The binder, a nanobody, covers a largely helical surface of a Peptidase M15C domain-containing protein, where aromatic and aliphatic side chains lie among acidic ones beside a short loop. All structures and effects on binding here are computed, not measured.

Target sequence: MRLSRKQMIFSANIADLIHFANSVGVGLTFGEAYRTMYQQKQYLATGKSRTLNSNHLKRLAVDFNFFIKGKLTYNKKVLQSIGDYWESLHPKNKWGGNWRFRDTPHFEMKE

Starting binder: QVQLQESGGGLVQPGGSLRLSCAASGTILNRYVTGWYRQAPGKERELVASIMSDGRTSYAESVEGRFTISRDNVKNTLYLQMNSLKPEDTAMYYCRDIFTGSWGQGTQVTVSS

Predicted starting complex, target first:
Amino acid sequence: MRLSRKQMIFSANIADLIHFANSVGVGLTFGEAYRTMYQQKQYLATGKSRTLNSNHLKRLAVDFNFFIKGKLTYNKKVLQSIGDYWESLHPKNKWGGNWRFRDTPHFEMKE
Amino acid sequence: QVQLQESGGGLVQPGGSLRLSCAASGTILNRYVTGWYRQAPGKERELVASIMSDGRTSYAESVEGRFTISRDNVKNTLYLQMNSLKPEDTAMYYCRDIFTGSWGQGTQVTVSS
């Protein structure tokens, strides 16, 4: 599958995610979407990332900030239904909240 | 009370076909997204196919072109048509309704000569 087709599926799934979050009373704002190679190298150098192969480089990842009753949350248990919804949309969809090095803002479609 | 009941599994030879059903009560399957998952011994449960409220579908690469997910909104039933079955398709198959987070009990599919 070409990268642009994956990106179109990813973008449609992000729209679905935003609607689902709002429908269950969870507010969100965008965090990082596209990340340049320059910034990725800085992330690697400072320990914020463990790879140069981030899906943010390919426009296949987006971070969100989540709010419940106006309060920001990173809590995995609270956000689990959002992550489960994301992963149910497509077999390649992965939520960073299920990772060993937990990253609950992070939503991606793996290559 | 939400109940999901899978059926249609069994023993089949390679190249064979099976049709799985998931009857739902206490929930409406077409609200958000629903799908079929499978778990082989010693492996994590994986999404095989999903169908959204608007009818869009997604498939794992390992089954694309061989499996077809569908939903009957009148019967409130989810289906998985499985063709050209391979030994690596052997697993327990589960349906899930994401709105409630509910799982079914599972139905075993075994592909063996």
């Amino acid at each position: 599958m070409r990268l642009s087709r994956k990106q179109m599926i990813f973008s449609a799934n992000i729209a679905d995610l935003i609607h689902f979050a709002n429908s269950v009373g969870v507010g969100l704002t965008f965090g990082e979407a596209y990340r340049t190679m320059y910034q990725q190298k800085q992330y690697l150098a400072t320990g914020k990332s463990r790879t140069l192969n981030s899906n943010h480089l390919k426009r296949l990842a987006v971070d969100f900030n989540f709010f419940i009753k106006g309060k920001l949350t990173y809590n995995k248990k609270v956000l689990q239904s959002i992550g489960d919804y994301w992963e149910s949309l497509h077999p390649k969809n992965k939520w960073g909240g299920n990772w060993r090095f937990r990253d609950t803002p992070h939503f991606e479609m793996k290559e | 009370q939400v109940q999901l009941q899978e059926s249609g599994g069994g023993l089949v030879q390679p190249g064979g076909s099976l049709r799985l059903s998931c009857a739902a009560s206490g929930t409406i399957l077409n609200r958000y997204v629903t799908g079929w998952y499978r778990q082989a011994p010693g492996k994590e449960r994986e999404l095989v196919a999903s169908i959204m409220s608007d009818g869009r579908t997604s498939y794992a690469e390992s089954v694309e072109g061989r499996f077809t997910i569908s939903r009957d909104n009148v019967k409130n039933t989810l289906y998985l048509q499985m063709n050209s079955l391979k030994p690596e398709d052997t697993a327990m198959y589960y349906c899930r309704d994401i709105f409630t987070g509910s799982w079914g009990q599972g139905t075993q599919v075994t592909v063996s000569s």

Residues are numbered sequentially along each chain, not by an antibody scheme. Every change is made to the template, the best design so far, which is initially the starting binder.

## Trial 1

Q: Is predicted binding enhanced by Y32F with R56G?

A: No, it is greatly diminished, and no reliable pose emerges. In the template, binder Tyr32 in CDR1 rests against target Phe20, and Arg56 in CDR2 forms a salt bridge with target Asp16. Phenylalanine keeps the ring, whereas glycine removes the charged side chain entirely. That makes R56G the likelier cause, though neither change is tested alone.

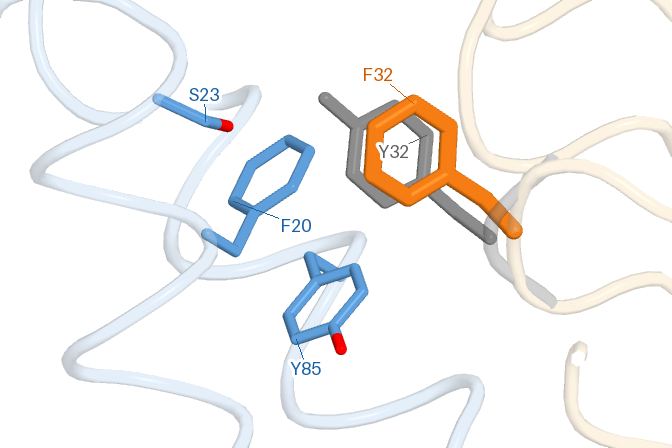
Y32F near target Phe20, Ser23 and Tyr85, with the variant laid onto the earlier pose (old side chain gray, new orange, target residues blue). These views use one predicted model apiece and draw its polar contacts as dashes; the text goes by what most predictions agree on, which may be fewer bonds.

## Trial 2

Q: After S58A and F99L, how well does this binder bind?

A: Probably better than before. In CDR2, Ala58 gives up serine's hydrogen bond to the backbone of target Leu89 but stays against target His90. In CDR3, Leu99 reaches target Phe20, where Phe99 had no steady contact. Binder Met52 loses touch with target Asp16. A better nonpolar fit at either changed site could explain the gain. This variant becomes the template.

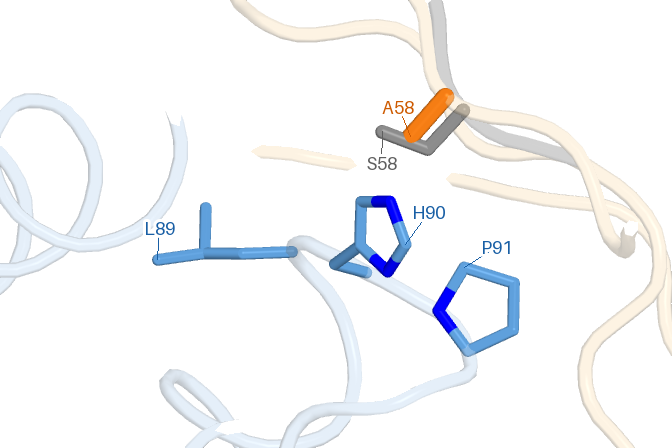
S58A beside target Leu89, His90 and Pro91.

## Trial 3

Q: What happens to predicted affinity with V33L and A58G?

A: It falls sharply, leaving no trustworthy pose. Binder Val33 in CDR1 normally nestles against target Tyr85, Ser88 and Leu89. The longer leucine may crowd that site, while glycine removes the methyl group facing target His90.

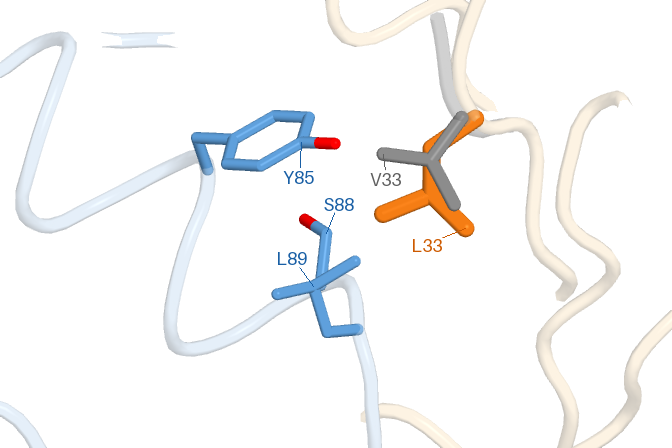
V33L among target Tyr85, Ser88 and Leu89.

## Trial 4

Q: Can the variant with R56S and A58S out-bind the template?

A: No, it is predicted to fall far short, and its placement is uncertain. Serine at binder position 56 cannot replace arginine's salt bridge to target Asp16. Since the starting design docks with Ser58, losing Arg56 is the more plausible cause.

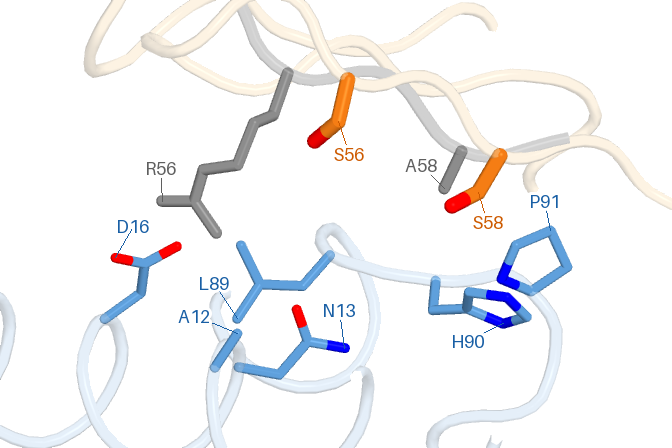
A58S and R56S with target Ala12, Asn13, Asp16, Leu89, His90 and Pro91.

## Trial 5

Q: Is the variant with A58T and I98G worse at binding than the template?

A: Yes, it is predicted to be far worse. Binder Thr58 keeps the contact with target His90 and hydrogen-bonds to the Leu89 backbone. In CDR3, however, Ile98 lay against target Asp84, Tyr85 and Ser88, and glycine only grazes Phe20 and Tyr85. Binder Tyr32 gains target Tyr85, but Ser50, Ala60 and Leu99 each lose a contact. Removing isoleucine's bulk may loosen the whole interface, although threonine could contribute.

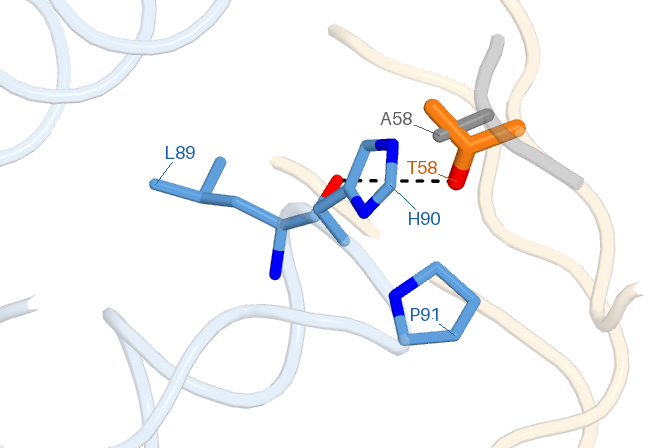
A58T next to target Leu89, His90 and Pro91.

## Trial 6

Q: True or false: R56K with L99F would cost the binder some of its binding.

A: True, the prediction is a large loss, with no dependable pose. Binder Phe99, which replaces the leucine touching target Phe20, was present in the starting design, so suspicion falls on Lys56. Lysine keeps the positive charge facing target Asp16, but may lack arginine's reach and spread of hydrogen-bond donors.

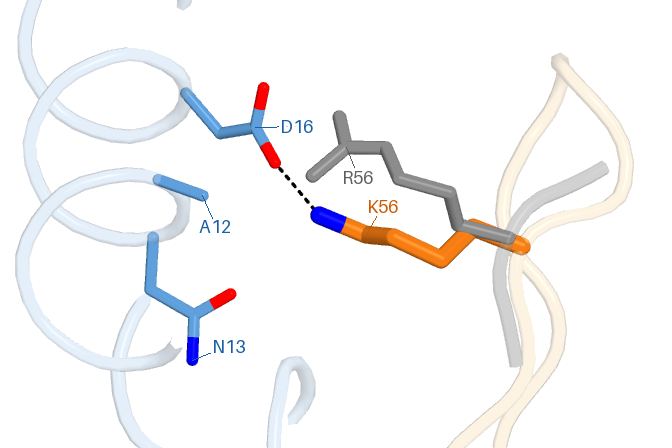
R56K near target Ala12, Asn13 and Asp16.

## Trial 7

Q: Do A58H and R96Y enhance predicted binding?

A: No, they diminish it severely, and the binder finds no settled position. Tyrosine removes the salt bridge from Arg96 in CDR3 to target Asp84, while histidine puts a ring where a methyl group met target His90. Either could be responsible.

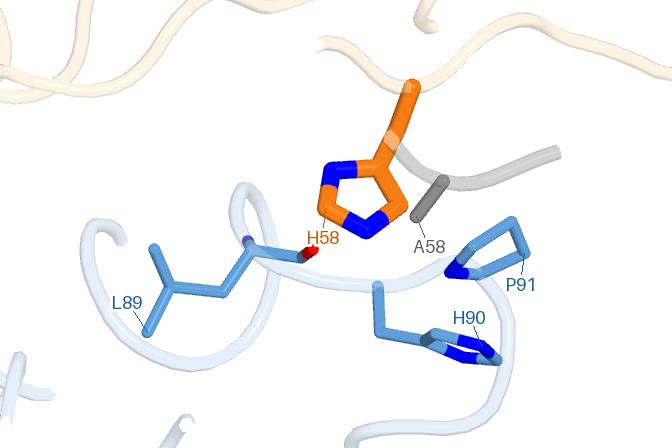
A58H beside target Leu89, His90 and Pro91.

## Trial 8

Q: How well does the binder bind after A58L?

A: Probably far less well than before, with no credible pose. This single change isolates binder position 58. Leucine is nonpolar like alanine, so the likely problem is size: there seems to be little room against target His90.

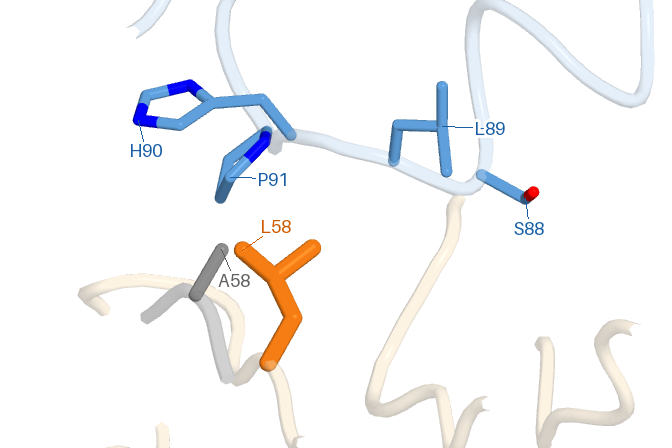
A58L with target Ser88, Leu89, His90 and Pro91.

## Trial 9

Q: Describe the effect of A58V and R96S on predicted affinity.

A: It drops steeply, and the docking is unreliable. Binder Ser96 has no charge to pair with target Asp84, and branched Val58 may crowd target His90. Their separate effects cannot be told apart.

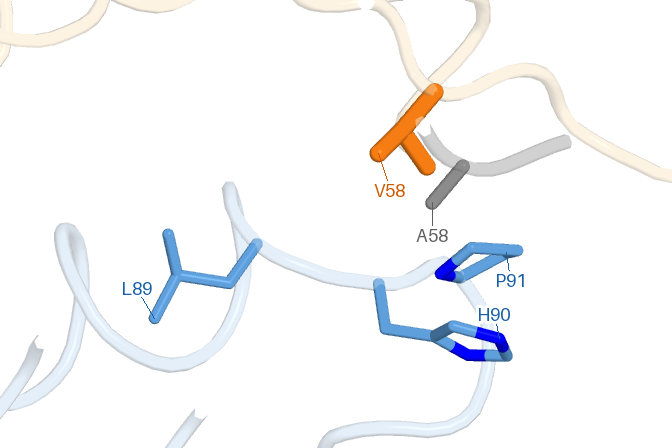
A58V near target Leu89, His90 and Pro91.

## Trial 10

Q: Can the variant with S53A and L99F out-bind the template?

A: No, it roughly ties in the prediction, so the template stays. Binder position 53 in CDR2 makes no steady contact as serine or alanine, and Phe99 gives up leucine's contact with target Phe20. That contact thus looks dispensable, which points toward S58A as the helpful change in trial 2 and R56K as the harmful one in trial 6.

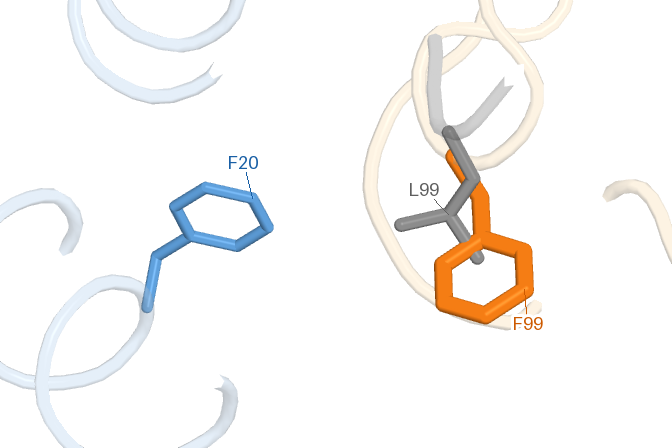
L99F near target Phe20.

## Trial 11

Q: Is the Y59R variant worse at binding than the template?

A: Yes, it is modelled as much worse. Both tyrosine and arginine at this CDR2 position merely brush target Pro91, so the contacts do not explain the loss. Tyr59 may help support the binder's own structure.

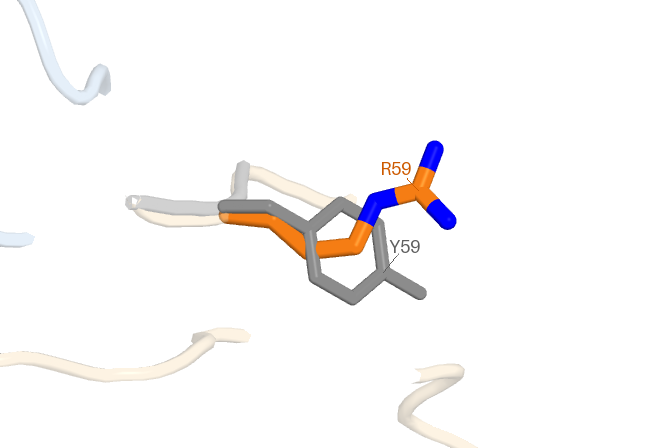
Y59R, with the old binder laid onto the new pose and no target residue close enough to draw.

## Trial 12

Q: True or false: S53R would cost the binder some of its binding.

A: False; it is predicted to gain binding. Binder Ser53 had no steady partner, but arginine forms a salt bridge with target Asp16 and lies against His19. Binder Arg56 trades its own bridge to Asp16 for contact with target Ala12 and a hydrogen bond to Asn13. Binder Tyr32 gains target Tyr85, while Ser50 loses its bond to the target's Ser88 backbone. Two long side chains now cover more of this helix, which plausibly explains the gain. S53R joins the template.

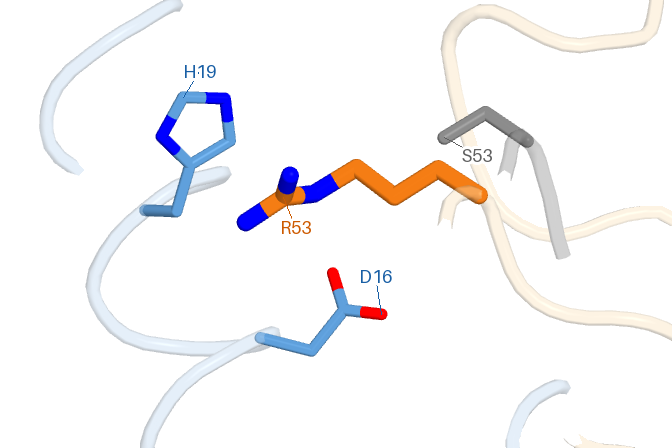
S53R with target Asp16 and His19.

## Trial 13

Q: Is predicted binding enhanced by V33M with S50T?

A: No, it is heavily diminished. Binder Met33 still touches target Ser88 and Leu89, but loses Tyr85, with which Val33 made both packing contact and a backbone hydrogen bond. In CDR2, Thr50 bonds to the backbone of target Ser88 instead of Leu89. Binder Tyr32 loses target Ser23 and Tyr85, Ile98 gains Ser88, and the Asp16 salt bridge passes from Arg53 back to Arg56. The added bulk appears to shift the binder.

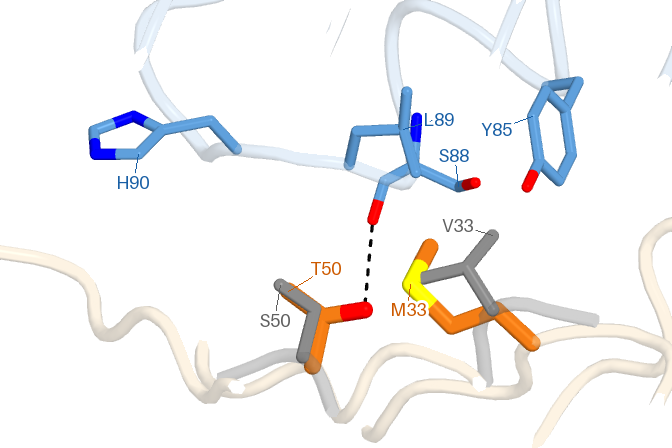
V33M and S50T with target Tyr85, Ser88, Leu89 and His90.

## Trial 14

Q: With T34S and I98L, how well does this binder bind?

A: Probably about as well as before, and neither change is adopted here. Binder position 34 in CDR1 has no steady target contact either way. Leu98 keeps target Tyr85 and exchanges Asp84 for Ser88. Binder Ser50 regains its bond to the target's Ser88 backbone, while Arg56 leaves Ala12. A similarly sized aliphatic side chain seems sufficient at position 98.

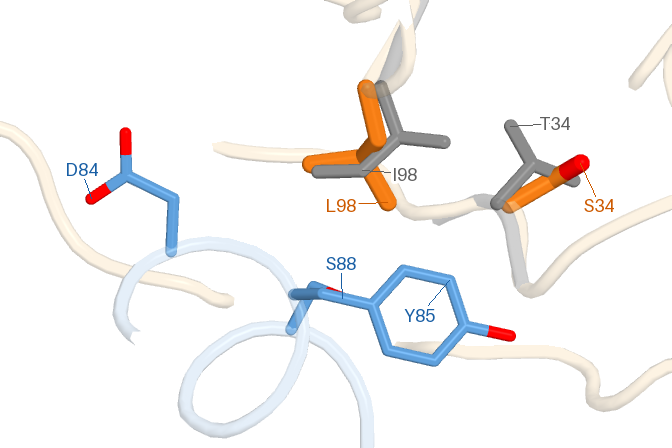
I98L and T34S with target Asp84, Tyr85 and Ser88.

## Trial 15

Q: How does predicted affinity respond to V33I and A58V?

A: It falls a long way, and no convincing pose remains. Binder Ile33 adds a carbon where valine meets target Tyr85, Ser88 and Leu89, and Val58 adds two facing His90. Crowding at either site would fit the earlier results.

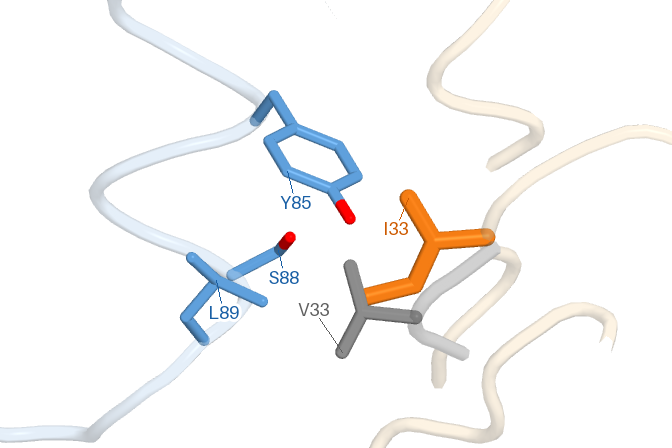
V33I among target Tyr85, Ser88 and Leu89.

## Trial 16

Q: Can the variant with V33Y and I98Y out-bind the template?

A: No, it is expected to fall far short, with its pose unresolved. Binder Val33 and Ile98 both sit against target Tyr85, and two large aromatic rings probably cannot fit in their place.

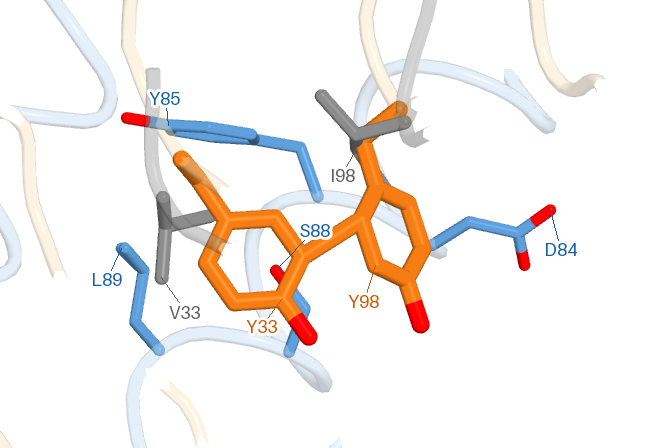
I98Y and V33Y with target Asp84, Tyr85, Ser88 and Leu89.

## Trial 17

Q: Is the variant with T34S and M52A worse at binding than the template?

A: No, it is predicted to be better. Binder Ser34 again makes no steady contact. In CDR2, Met52 pressed on target Leu89, whereas alanine only skims Leu89 and Asp16, and binder Arg53 loses its salt bridge to Asp16. These contacts do not explain the gain. Removing methionine might relieve crowding, but M52A is never tested alone. Both changes are kept.

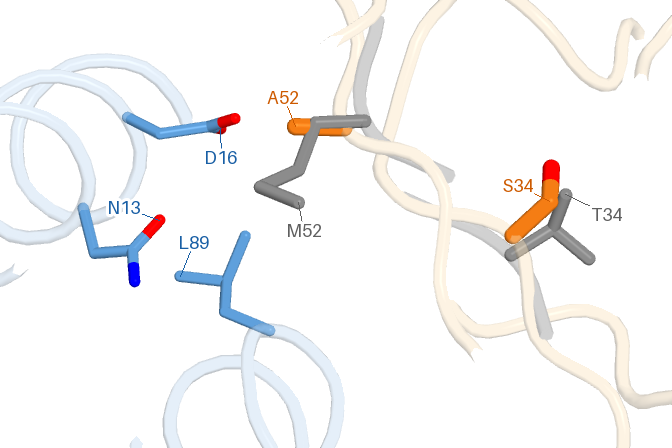
M52A and T34S with target Asn13, Asp16 and Leu89.

## What the target asks of a binder

The best design comes from trial 17 and carries T34S, M52A, S53R, S58A and F99L. It is predicted to bind far better than the starting design, with a confidently modelled interface.

Final binder: QVQLQESGGGLVQPGGSLRLSCAASGTILNRYVSGWYRQAPGKERELVASIARDGRTAYAESVEGRFTISRDNVKNTLYLQMNSLKPEDTAMYYCRDILTGSWGQGTQVTVSS

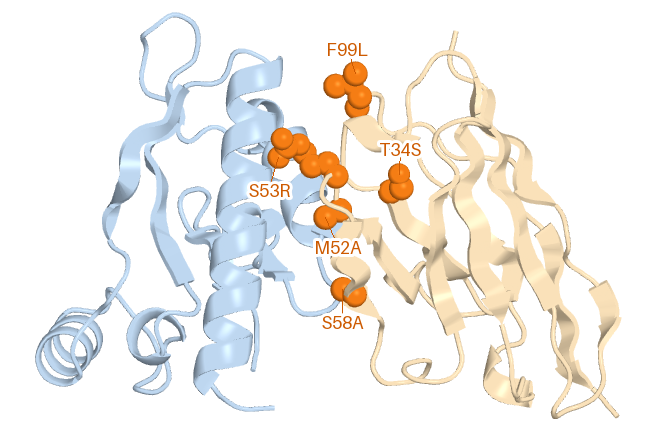
The final complex, with the target pale blue, the binder pale orange and side chains that differ from the start as orange spheres.

At the centre, the predictions favor modest aliphatic side chains: binder Val33 against target Tyr85, Ser88 and Leu89, isoleucine or leucine at position 98 against Tyr85, and Ala58 against His90. Around them, binder Tyr32 meets target Phe20, Ser23 and Tyr85, and Ser50 bonds to the Leu89 backbone. The binder's framework contributes too, with Tyr37 bonding to target Ser88 and Leu47 touching Ser88, His90 and Pro91.

Around the edge, the predictions favor long, charged side chains. Binder Arg53 lies along target Asp16 and His19, and Arg56 hydrogen-bonds to Asn13 and the Ala12 backbone. Binder Arg96 pairs with target Asp84, and Glu61 with Lys92.

The predictions argue against enlarging binder residues 33 or 58, putting glycine at 98, replacing Arg56 or Arg96, or turning Tyr59 into arginine. Only A58L and Y59R were tested alone among these, so the other warnings are inferences from paired changes.